# Designing an antibody Fv against a cysteine-rich CPCC domain protein

The target is a cysteine-rich CPCC domain-containing protein from Burkholderiaceae.

Target sequence (residues cited without a prefix): MDLEYQCNCCDYFTVDARGEWEICPVCFWEDDGFGLDDLDSWSGANHGLTLRQARANFARIGACCEAMRSKVLPVEERGRYRYVPRQV

Starting Fv (heavy chain H: and light chain L:, each numbered sequentially): VH: QVQLQQSGPRLVRPSQTLSLTCAISGDSVSSRYSVWSWIRQSPSRGLEWLGRTGRSESGKNDYAVSVKSRITVNPDTSRNQFTLQLNSVTPEDTALYYCARVNLRPGSGGIYFDYWGQGTLVTVSS VL: QSALTQPASVSGSPGQSITISCTGTSSDIGLGNYVSWYQQHPDKAPKVLLYEVSKRASGVSSRFSGSKSGNTASLTISGLQAEDQADYHCSSYLLGMRFVFGGGTKLTVL

Predicted complex (target, then binder):
Amino acid sequence: MDLEYQCNCCDYFTVDARGEWEICPVCFWEDDGFGLDDLDSWSGANHGLTLRQARANFARIGACCEAMRSKVLPVEERGRYRYVPRQV
Amino acid sequence: QVQLQQSGPRLVRPSQTLSLTCAISGDSVSSRYSVWSWIRQSPSRGLEWLGRTGRSESGKNDYAVSVKSRITVNPDTSRNQFTLQLNSVTPEDTALYYCARVNLRPGSGGIYFDYWGQGTLVTVSS
Amino acid sequence: QSALTQPASVSGSPGQSITISCTGTSSDIGLGNYVSWYQQHPDKAPKVLLYEVSKRASGVSSRFSGSKSGNTASLTISGLQAEDQADYHCSSYLLGMRFVFGGGTKLTVL
Repeated sequence: MDLEYQCNCCDYFTVDARGEWEICPVCFWEDDGFGLDDLDSWSGANHGLTLRQARANFARIGACCEAMRSKVLPVEERGRYRYVPRQV
Repeated sequence: QVQLQQSGPRLVRPSQTLSLTCAISGDSVSSRYSVWSWIRQSPSRGLEWLGRTGRSESGKNDYAVSVKSRITVNPDTSRNQFTLQLNSVTPEDTALYYCARVNLRPGSGGIYFDYWGQGTLVTVSS
Repeated sequence: QSALTQPASVSGSPGQSITISCTGTSSDIGLGNYVSWYQQHPDKAPKVLLYEVSKRASGVSSRFSGSKSGNTASLTISGLQAEDQADYHCSSYLLGMRFVFGGGTKLTVL
């Protein structure tokens, strides 16, 4: 799939409208419009997580947080989305 | 100071469309930091969230599953208001209808309804 | 058919403490969901008391406190006063700017 927007948590292109509270299927981050220029603000839509925390969680456990591990797309199916890792 | 002023008919016949308006002062319906919702209240169901506007631009509105097939919420930037349309009403849609805001502004907001309209009691009856 | 379960009524005497429960499932309260509480006097719109489980809205007395354990959130009112007689509603933030409410609790101060 070739969706227009890159998820700011997992860097997969999984979002078709920025800041509209869409749920990334790969990591389950809710896209509330926070970008990589704002890693440390608490996201109310993500129950108080920051992007910095969520990105670290994704690297460690493959989800934006522990509670969402059972909901995320399995690793072997993530290849349906374009992936471009970003340095933060 | 934010105020939400509601208007619309109080009596609607079964199978018709219920239409309500919420006029906003002290904020903009198009603000990217505000989410505008409709909520209704009945003795049998209590408060029930119905739906909300998308973020600014022509963002995606979203609705409760229970009414999703019948509901439309529309922002109107030129009049600084938003509307509720609920199609094919039945007596089960009789309720006190509220509009309400969620404020997402950093430092001053939170995930809760901080301002409410005065409420509009709508009766669906033949 | 509210998504969250609250007792229909609670009563207490002036000066007492009471607690109102709000119970859901793991998906609507138990996964770290933010919970809010609203007070509603007769013929008035709801007014927020607490948000994010335990934070008091501006101007709300410290007599109101909130907590959450498992799938149950709680509102506690200490030092009951006559003006606390009202309906109380819990709400949970699910996801995607979607919300659910409890059925409401009528508090009577005797």

Every structure and binding outcome here comes from computation rather than experiment.

1. Is the binder predicted to bind the target better with H:Thr53Leu? No, about the same. This CDR-H2 position only grazes Trp21, whether it holds threonine or leucine, so the larger hydrophobic side chain seems to find little to cover. Elsewhere, H:Lys60 meets Glu20 and L:Met97 replaces L:Tyr93 against Ala45, while L:Tyr34 loses its hydrogen bond to the Gly48 backbone. The starting design remains the running best.

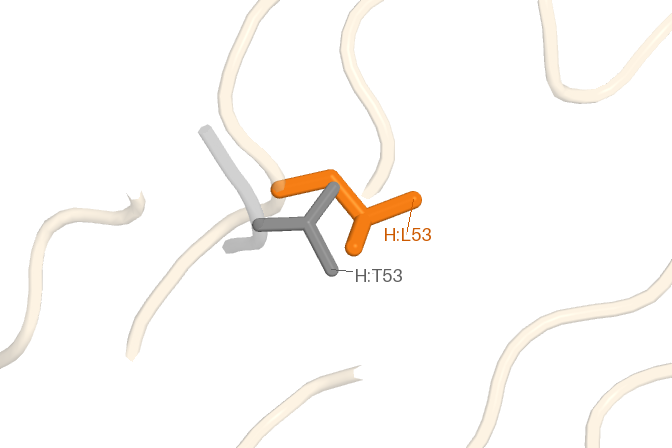
H:Thr53Leu, with the old side chain gray and the new one orange; target residues are blue in close-ups, but none is near enough to appear here. In every panel, a dashed line is a polar contact in that particular model; the discussion ignores those that don't recur across predictions.

2. Is it correct to say that the variant with H:Asn103Ala and L:Leu95Gly outperforms the running best in predicted binding? It is, by a wide margin, and both substitutions are carried forward. Position H:103, in CDR-H3, has no lasting target contact before or after. In CDR-L3, L:Leu95 rests on Ile23, whereas glycine only skims Ile23 and Glu30. The pose shifts: H:Arg52 hydrogen-bonds to the Glu20 backbone, H:Lys60 meets Glu20 and H:Ile111 meets Ala45, while L:Tyr34 releases Gly48 and L:Tyr93 leaves Ala45. Removing bulk may let the Fv settle differently, but neither substitution can be credited alone.

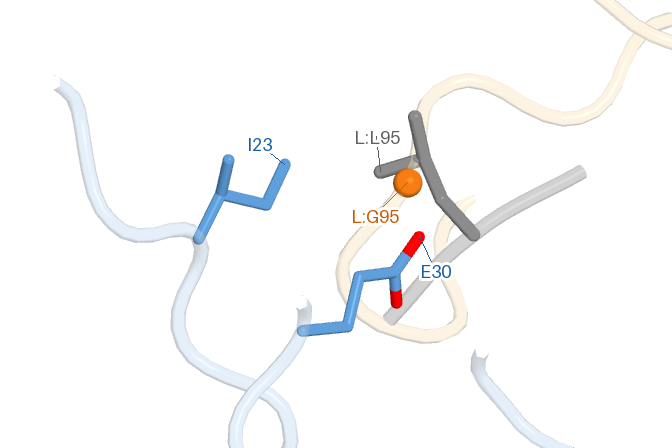
L:Leu95Gly, with target residues Ile23 and Glu30.

3. Does the H:Pro106Arg variant gain or lose affinity compared with the running best? It loses a great deal of predicted affinity and is dropped. The CDR-H3 proline only brushes Trp42, and arginine does little more at Ser41 and Trp42. Meanwhile H:Arg52 loses its bond to the Glu20 backbone, L:Tyr93 leaves His47 and L:Met97 leaves Ala45. Proline restricts the backbone, so its value may lie in shaping the loop.

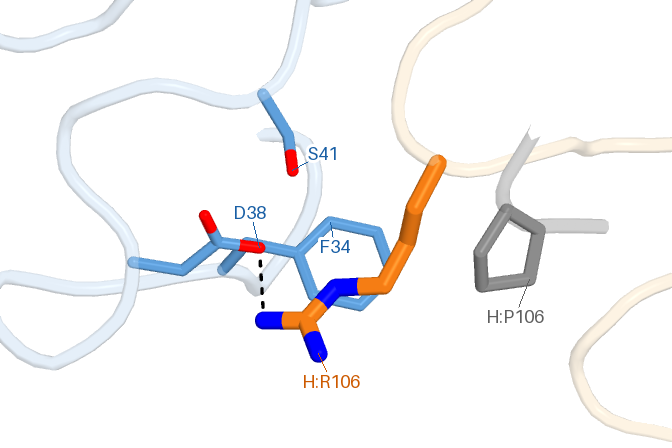
H:Pro106Arg, with the old binder laid onto the new pose near target residues Phe34, Asp38 and Ser41.

4. Would swapping the running best for the L:Leu94Arg variant improve our hit? Yes, it is a predicted improvement and becomes the running best. Both side chains at this CDR-L3 position make only glancing contact with Ile23, and the backbone of L:Leu31 loses a hydrogen bond to Lys71. The contacts do not explain the gain. A positive charge might suit a site so rich in acidic residues, although the arginine forms no salt bridge with the target.

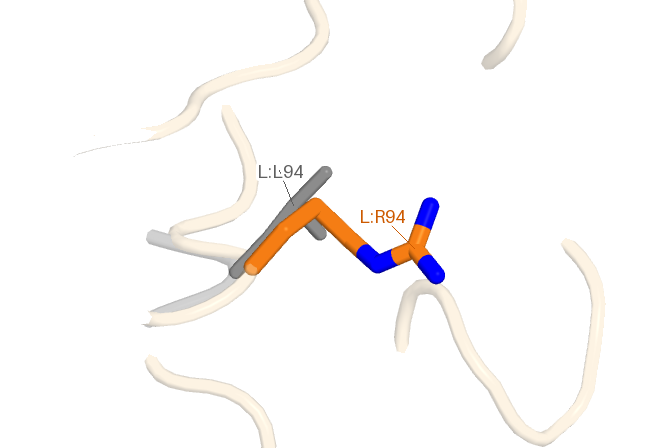
L:Leu94Arg, with no target residue close enough to be drawn.

5. True or false: H:Ser31Asn would cost the binder some of its binding? True, much predicted binding is lost, so serine stays. Neither residue at this CDR-H1 position holds a steady contact with the target. L:Tyr34 gains hydrogen bonds to the backbones of Gly44 and His47, but H:Leu104 comes off Gly44, and H:Ile111 and L:Tyr93 come off His47. The effect appears indirect, and its route is unclear.

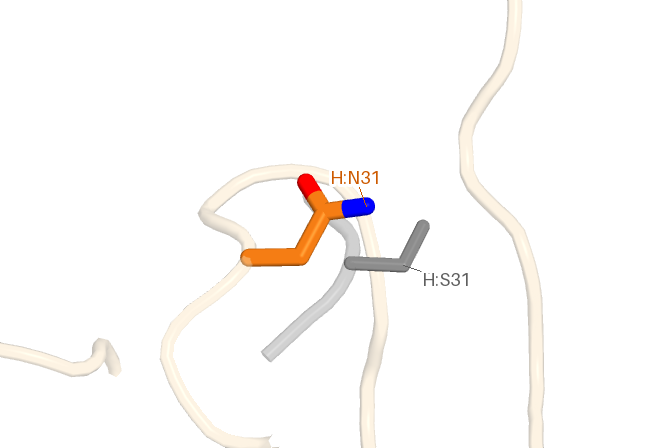
H:Ser31Asn, with no target residue near enough to show.

6. Does H:Pro106Gln favour binding or disfavour it? It strongly disfavours modelled binding and is set aside. In the current running best, the proline lies against Trp42, whereas glutamine only grazes Ser41 and Trp42. H:Tyr33 and H:Arg105 reach Phe34 and H:Ile111 moves from His47 to Gly44, while H:Leu104 leaves Gly44 and the H:Arg55 backbone releases Glu20. As with arginine, a flexible polar side chain seems a poor substitute for a rigid ring beside tryptophan.

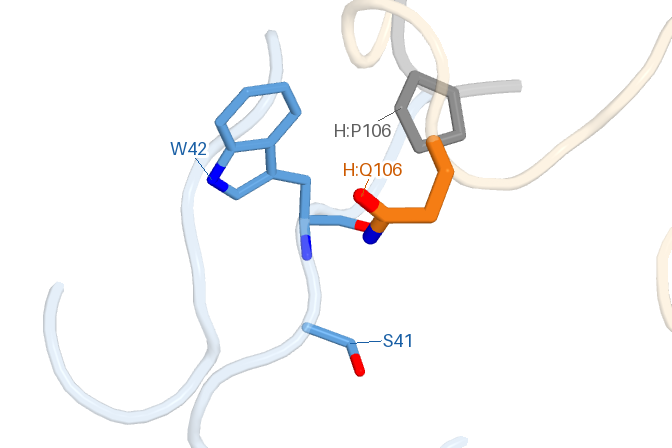
H:Pro106Gln, with target residues Ser41 and Trp42.

7. Does the binder bind the target better with L:Gly95Pro? No, it is predicted to bind far worse, and glycine is kept. Proline touches Ile23 and Glu30 as lightly as glycine does, yet the pose shifts. H:Arg52 gains a salt bridge with Glu20, but H:Arg55 loses its bond to the Gly19 backbone, H:Leu104 leaves Gly44, and H:Ile111 trades His47 for Gly44. CDR-L3 may need the small size or backbone freedom of glycine.

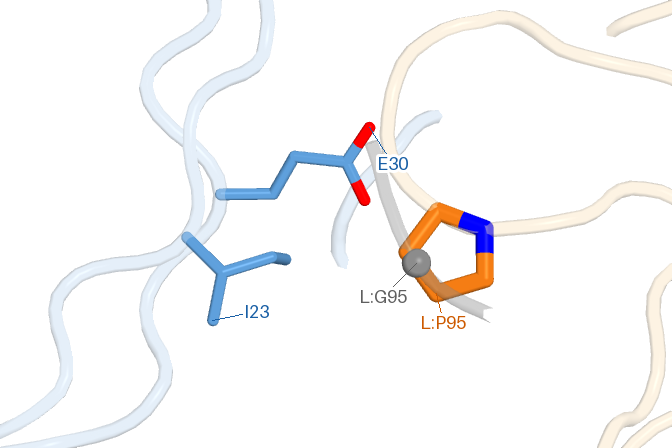
L:Gly95Pro, with target residues Ile23 and Glu30.

8. Is it correct to say that the variant with L:Asn33Phe and L:Met97Asp outperforms the running best? No, its computed binding falls far short, and neither substitution is kept. Beforehand, L:Asn33 in CDR-L1 brushes Lys71, and L:Met97 in CDR-L3 nestles against Trp21 and Ala45. The variant cannot be placed reliably on the target, so its contacts are unknown. Putting a carboxylate on that nonpolar patch is plausibly costly, but the phenylalanine could also be responsible.

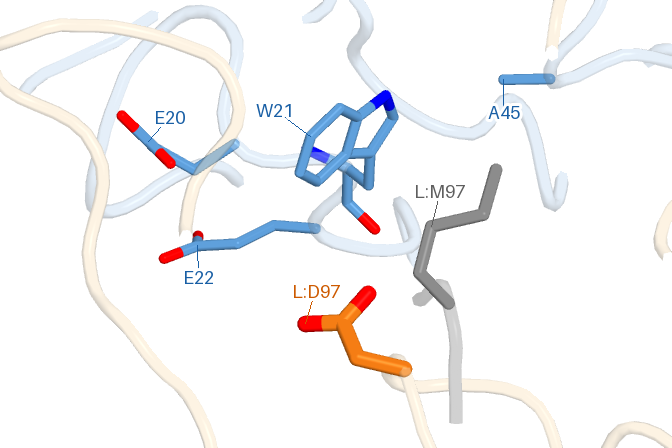
L:Met97Asp, with the variant laid onto the earlier design's pose beside target residues Glu20, Trp21, Glu22 and Ala45.

9. Does the L:Gly95Gln variant gain or lose affinity relative to the running best? Its predicted affinity drops sharply, so glycine stays. Glutamine presses against Ile23 and Phe28, and new hydrogen bonds link the H:Ser108 backbone to Gly44 and the L:Gly32 backbone to His47. However, packing is lost between H:Lys60 and Glu20, H:Leu104 and Gly44, and H:Pro106 and Trp42. A side chain here seems to buy local contact at the expense of the heavy chain's fit.

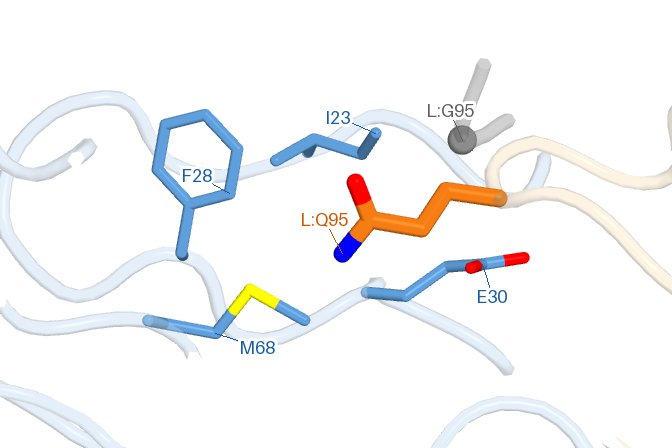
L:Gly95Gln, with target residues Ile23, Phe28, Glu30 and Met68.

10. Would swapping the running best for the H:Gly54Ala variant improve our hit? No, it is a large predicted setback and is not adopted. This CDR-H2 glycine skims Glu20 and Trp21, while alanine skims only Glu20. H:Ser56 now hydrogen-bonds to Glu20, and H:Lys60 loses both its backbone bond and its packing there. Even a methyl group may be enough to rearrange how this loop holds the glutamate.

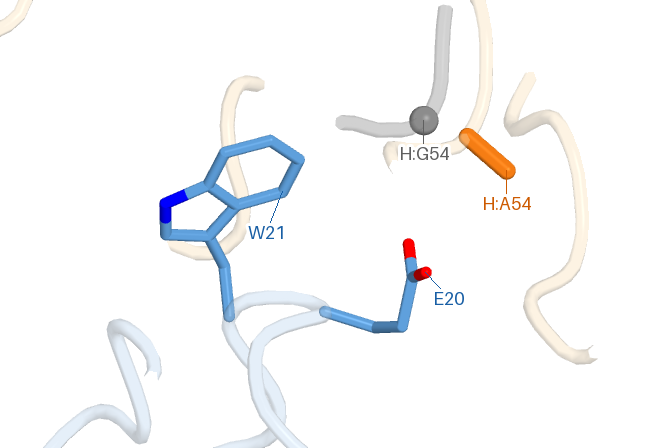
H:Gly54Ala, with target residues Glu20 and Trp21.

11. True or false: H:Arg32Glu would cost the binder some of its binding? True, the modelled loss is large, and arginine is retained. In CDR-H1, H:Arg32 lies against Phe34, whereas glutamate finds no stable partner. H:Lys60 also lets go of Glu20 and H:Leu104 of Gly44, though the L:Gly32 backbone gains a bond to His47. Arginine's flat, cationic end suits an aromatic ring, and a negative charge is probably unwelcome near this acidic surface.

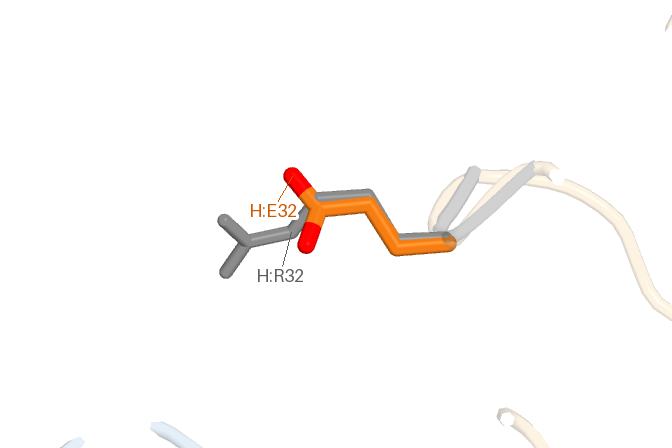
H:Arg32Glu, with the old binder laid onto the new pose and no target residue close enough to be drawn.

12. Does L:Arg94Tyr favour binding or disfavour it? It is predicted to disfavour binding heavily, so arginine stays. Tyrosine, like arginine, scarcely reaches Ile23. H:Tyr33 gains contact with Phe34 and H:Leu104 with Ala45, and L:Leu31 exchanges its packing against Lys71 for a backbone hydrogen bond. These changes do not account for the loss. Arginine's lead over both leucine and tyrosine is consistent with a longer-range benefit from its charge.

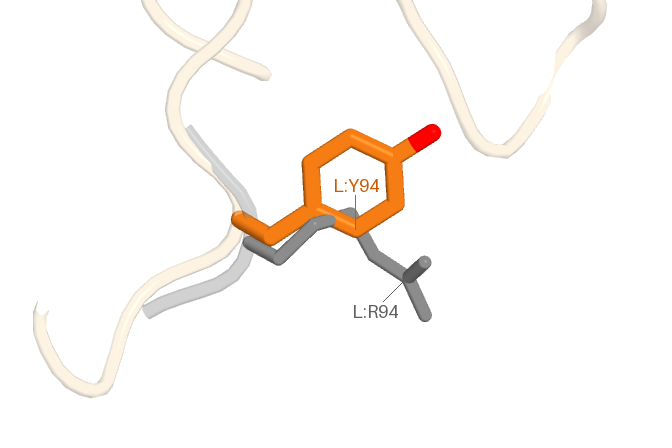
L:Arg94Tyr, with no target residue near enough to show.

13. Does the binder bind the target better with H:Ile111Thr? No, it is expected to bind far worse, and the substitution is discarded. The CDR-H3 isoleucine covers Ala45 and His47, while the smaller, more polar threonine sits against Gly44 instead. H:Tyr33 gains Phe34, but H:Leu104 leaves Gly44, H:Pro106 leaves Trp42, and H:Arg55 loses its bond to the Gly19 backbone. Isoleucine's nonpolar bulk likely helps seat the whole loop.

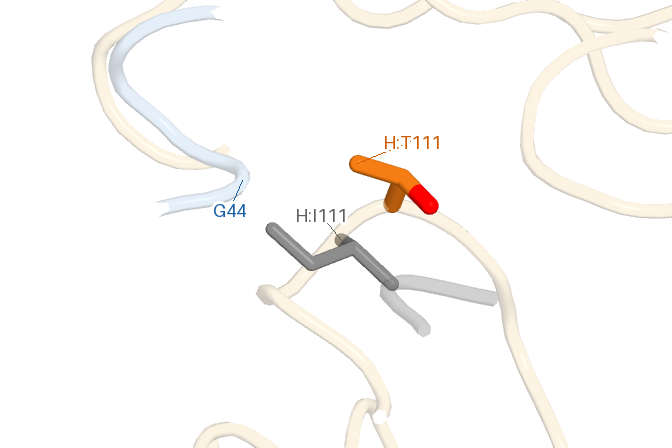
H:Ile111Thr, with the old binder laid onto the new pose beside target residue Gly44.

14. Is it correct to say that the H:Gly59Glu variant outperforms the running best? No, it greatly underperforms in predicted binding and is left behind. Either residue at this CDR-H2 position only brushes Glu20. The neighbouring H:Lys60 loses its salt bridge with Glu22, the H:Arg55 backbone releases Glu20, and H:Ile111 leaves His47, although L:Gly96 gains a backbone-to-backbone bond with Trp21. The new carboxylate may be repelled by the target's glutamates, or the loop may need glycine's flexibility.

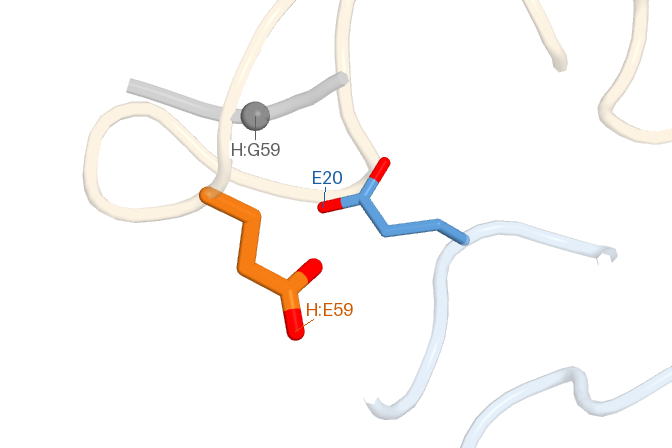
H:Gly59Glu, with target residue Glu20.

15. Does the variant with H:Arg32Trp and H:Pro106Gly gain or lose affinity? It loses much of its computed affinity, and the running best stands. Tryptophan keeps the contact with Phe34 and extends to Gly33, but glycine gives up the proline's hold on Trp42. H:Leu104 also leaves Gly44, and H:Ile111 leaves Ala45 and His47. A loosened CDR-H3 would fit the other replacements of H:Pro106, though the effect of tryptophan alone is unknown.

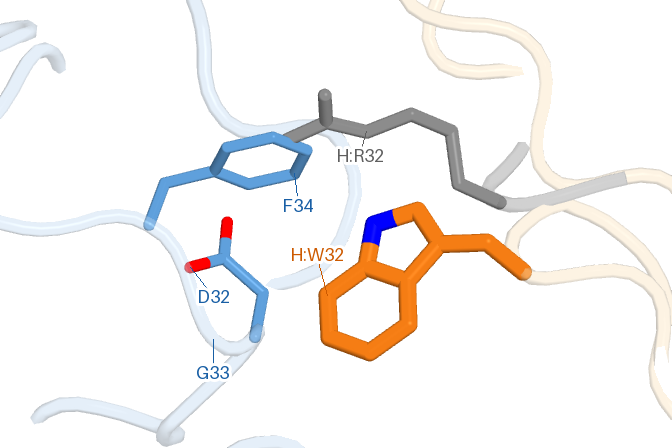
H:Arg32Trp, with target residues Asp32, Gly33 and Phe34.

16. Would swapping the running best for the variant with H:Pro106Gln and L:Gly95Leu improve our hit? No, the prediction is a major setback, and both are rejected. Glutamine has no steady contact where proline meets Trp42, while leucine leans on Ile23 and Phe28. The pose shifts, with H:Ser56 replacing H:Lys60 at Glu20 and H:Ile111 replacing H:Leu104 at Gly44. H:Pro106Gln is already very costly alone, so this shows only that leucine's added packing does not rescue it.

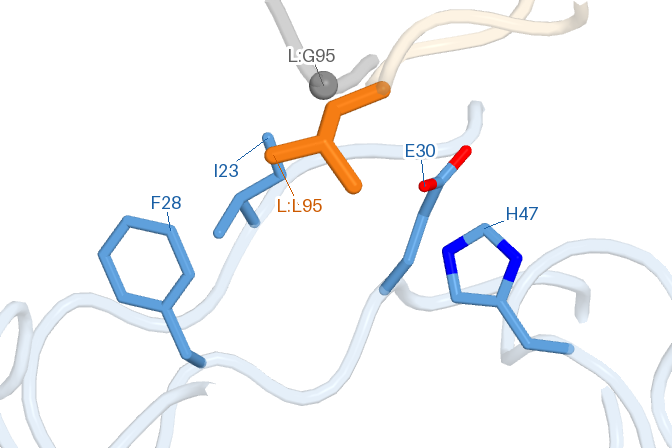
L:Gly95Leu, with target residues Ile23, Phe28, Glu30 and His47.

17. True or false: H:Gly107Asp would cost the binder some of its binding? False, it gains predicted binding and becomes the running best. The CDR-H3 glycine grazes Trp42, aspartate has no lasting target contact, and the other contacts are unchanged, so the interface offers no explanation. Replacing a flexible glycine beside H:Pro106 might steady the loop.

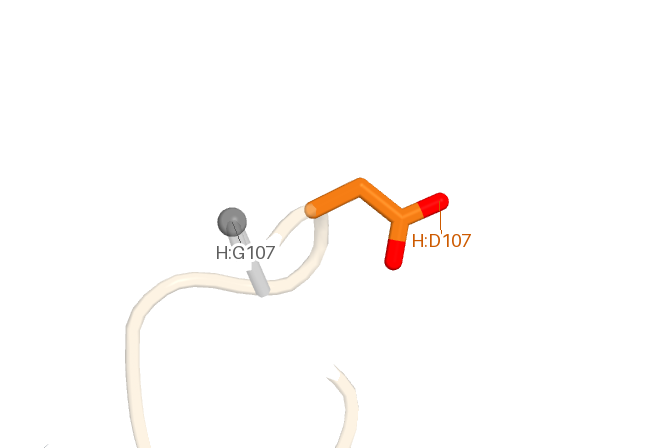
H:Gly107Asp, with no target residue close enough to be drawn.

The best design overall carries H:Asn103Ala, H:Gly107Asp, L:Leu94Arg and L:Leu95Gly. It is predicted to bind far better than the start, and its interface is modelled with confidence.

Final Fv: VH: QVQLQQSGPRLVRPSQTLSLTCAISGDSVSSRYSVWSWIRQSPSRGLEWLGRTGRSESGKNDYAVSVKSRITVNPDTSRNQFTLQLNSVTPEDTALYYCARVALRPDSGGIYFDYWGQGTLVTVSS VL: QSALTQPASVSGSPGQSITISCTGTSSDIGLGNYVSWYQQHPDKAPKVLLYEVSKRASGVSSRFSGSKSGNTASLTISGLQAEDQADYHCSSYRGGMRFVFGGGTKLTVL

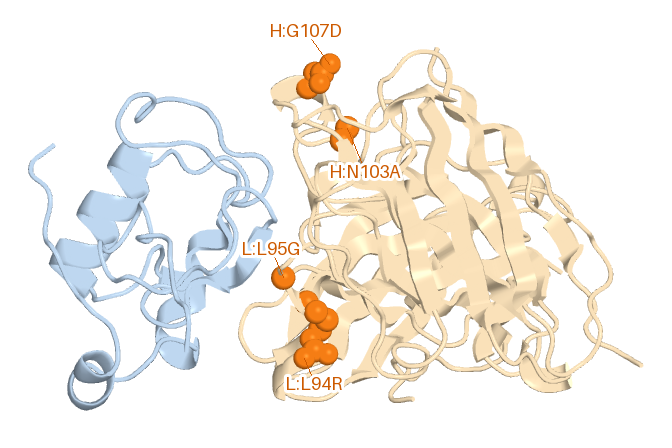
The whole final complex, with the target pale blue, the binder pale orange and the side chains that differ from the start as orange spheres.

What does this target want from a binder? The predictions favour basic side chains in CDR-H2, facing its acidic stretch. H:Lys60 forms salt bridges with Asp16 and Glu22, H:Arg52 bonds to the Glu20 backbone, and H:Arg55 bonds to the backbones of Gly19 and Asp32. In the light chain, L:Tyr93 and the backbone of L:Gly96 supply hydrogen bonds to Glu30.

They also favour nonpolar and aromatic cover for the target's rings and small residues. H:Val35, H:Leu104 and L:Met97 gather around Trp21, H:Pro106 meets Trp42, and H:Ile111 spans Ala45 and His47, with L:Tyr34 and L:Tyr93 also against His47. H:Arg32 lies on Phe34. Positions with little or no direct contact matter too: the preferred residues are glycine at L:95, H:54 and H:59, serine at H:31, arginine at L:94 and aspartate at H:107.

The predictions argue against replacing H:Pro106, making H:Ile111 smaller and polar, adding a side chain at L:95, or placing glutamate at H:32 or H:59. Aspartate at L:97 is suspect, though never tried alone. New contacts are a poor guide by themselves, since many variants that add them also disturb the hold on Glu20 or the packing along Trp42 to His47, and are predicted to bind far worse.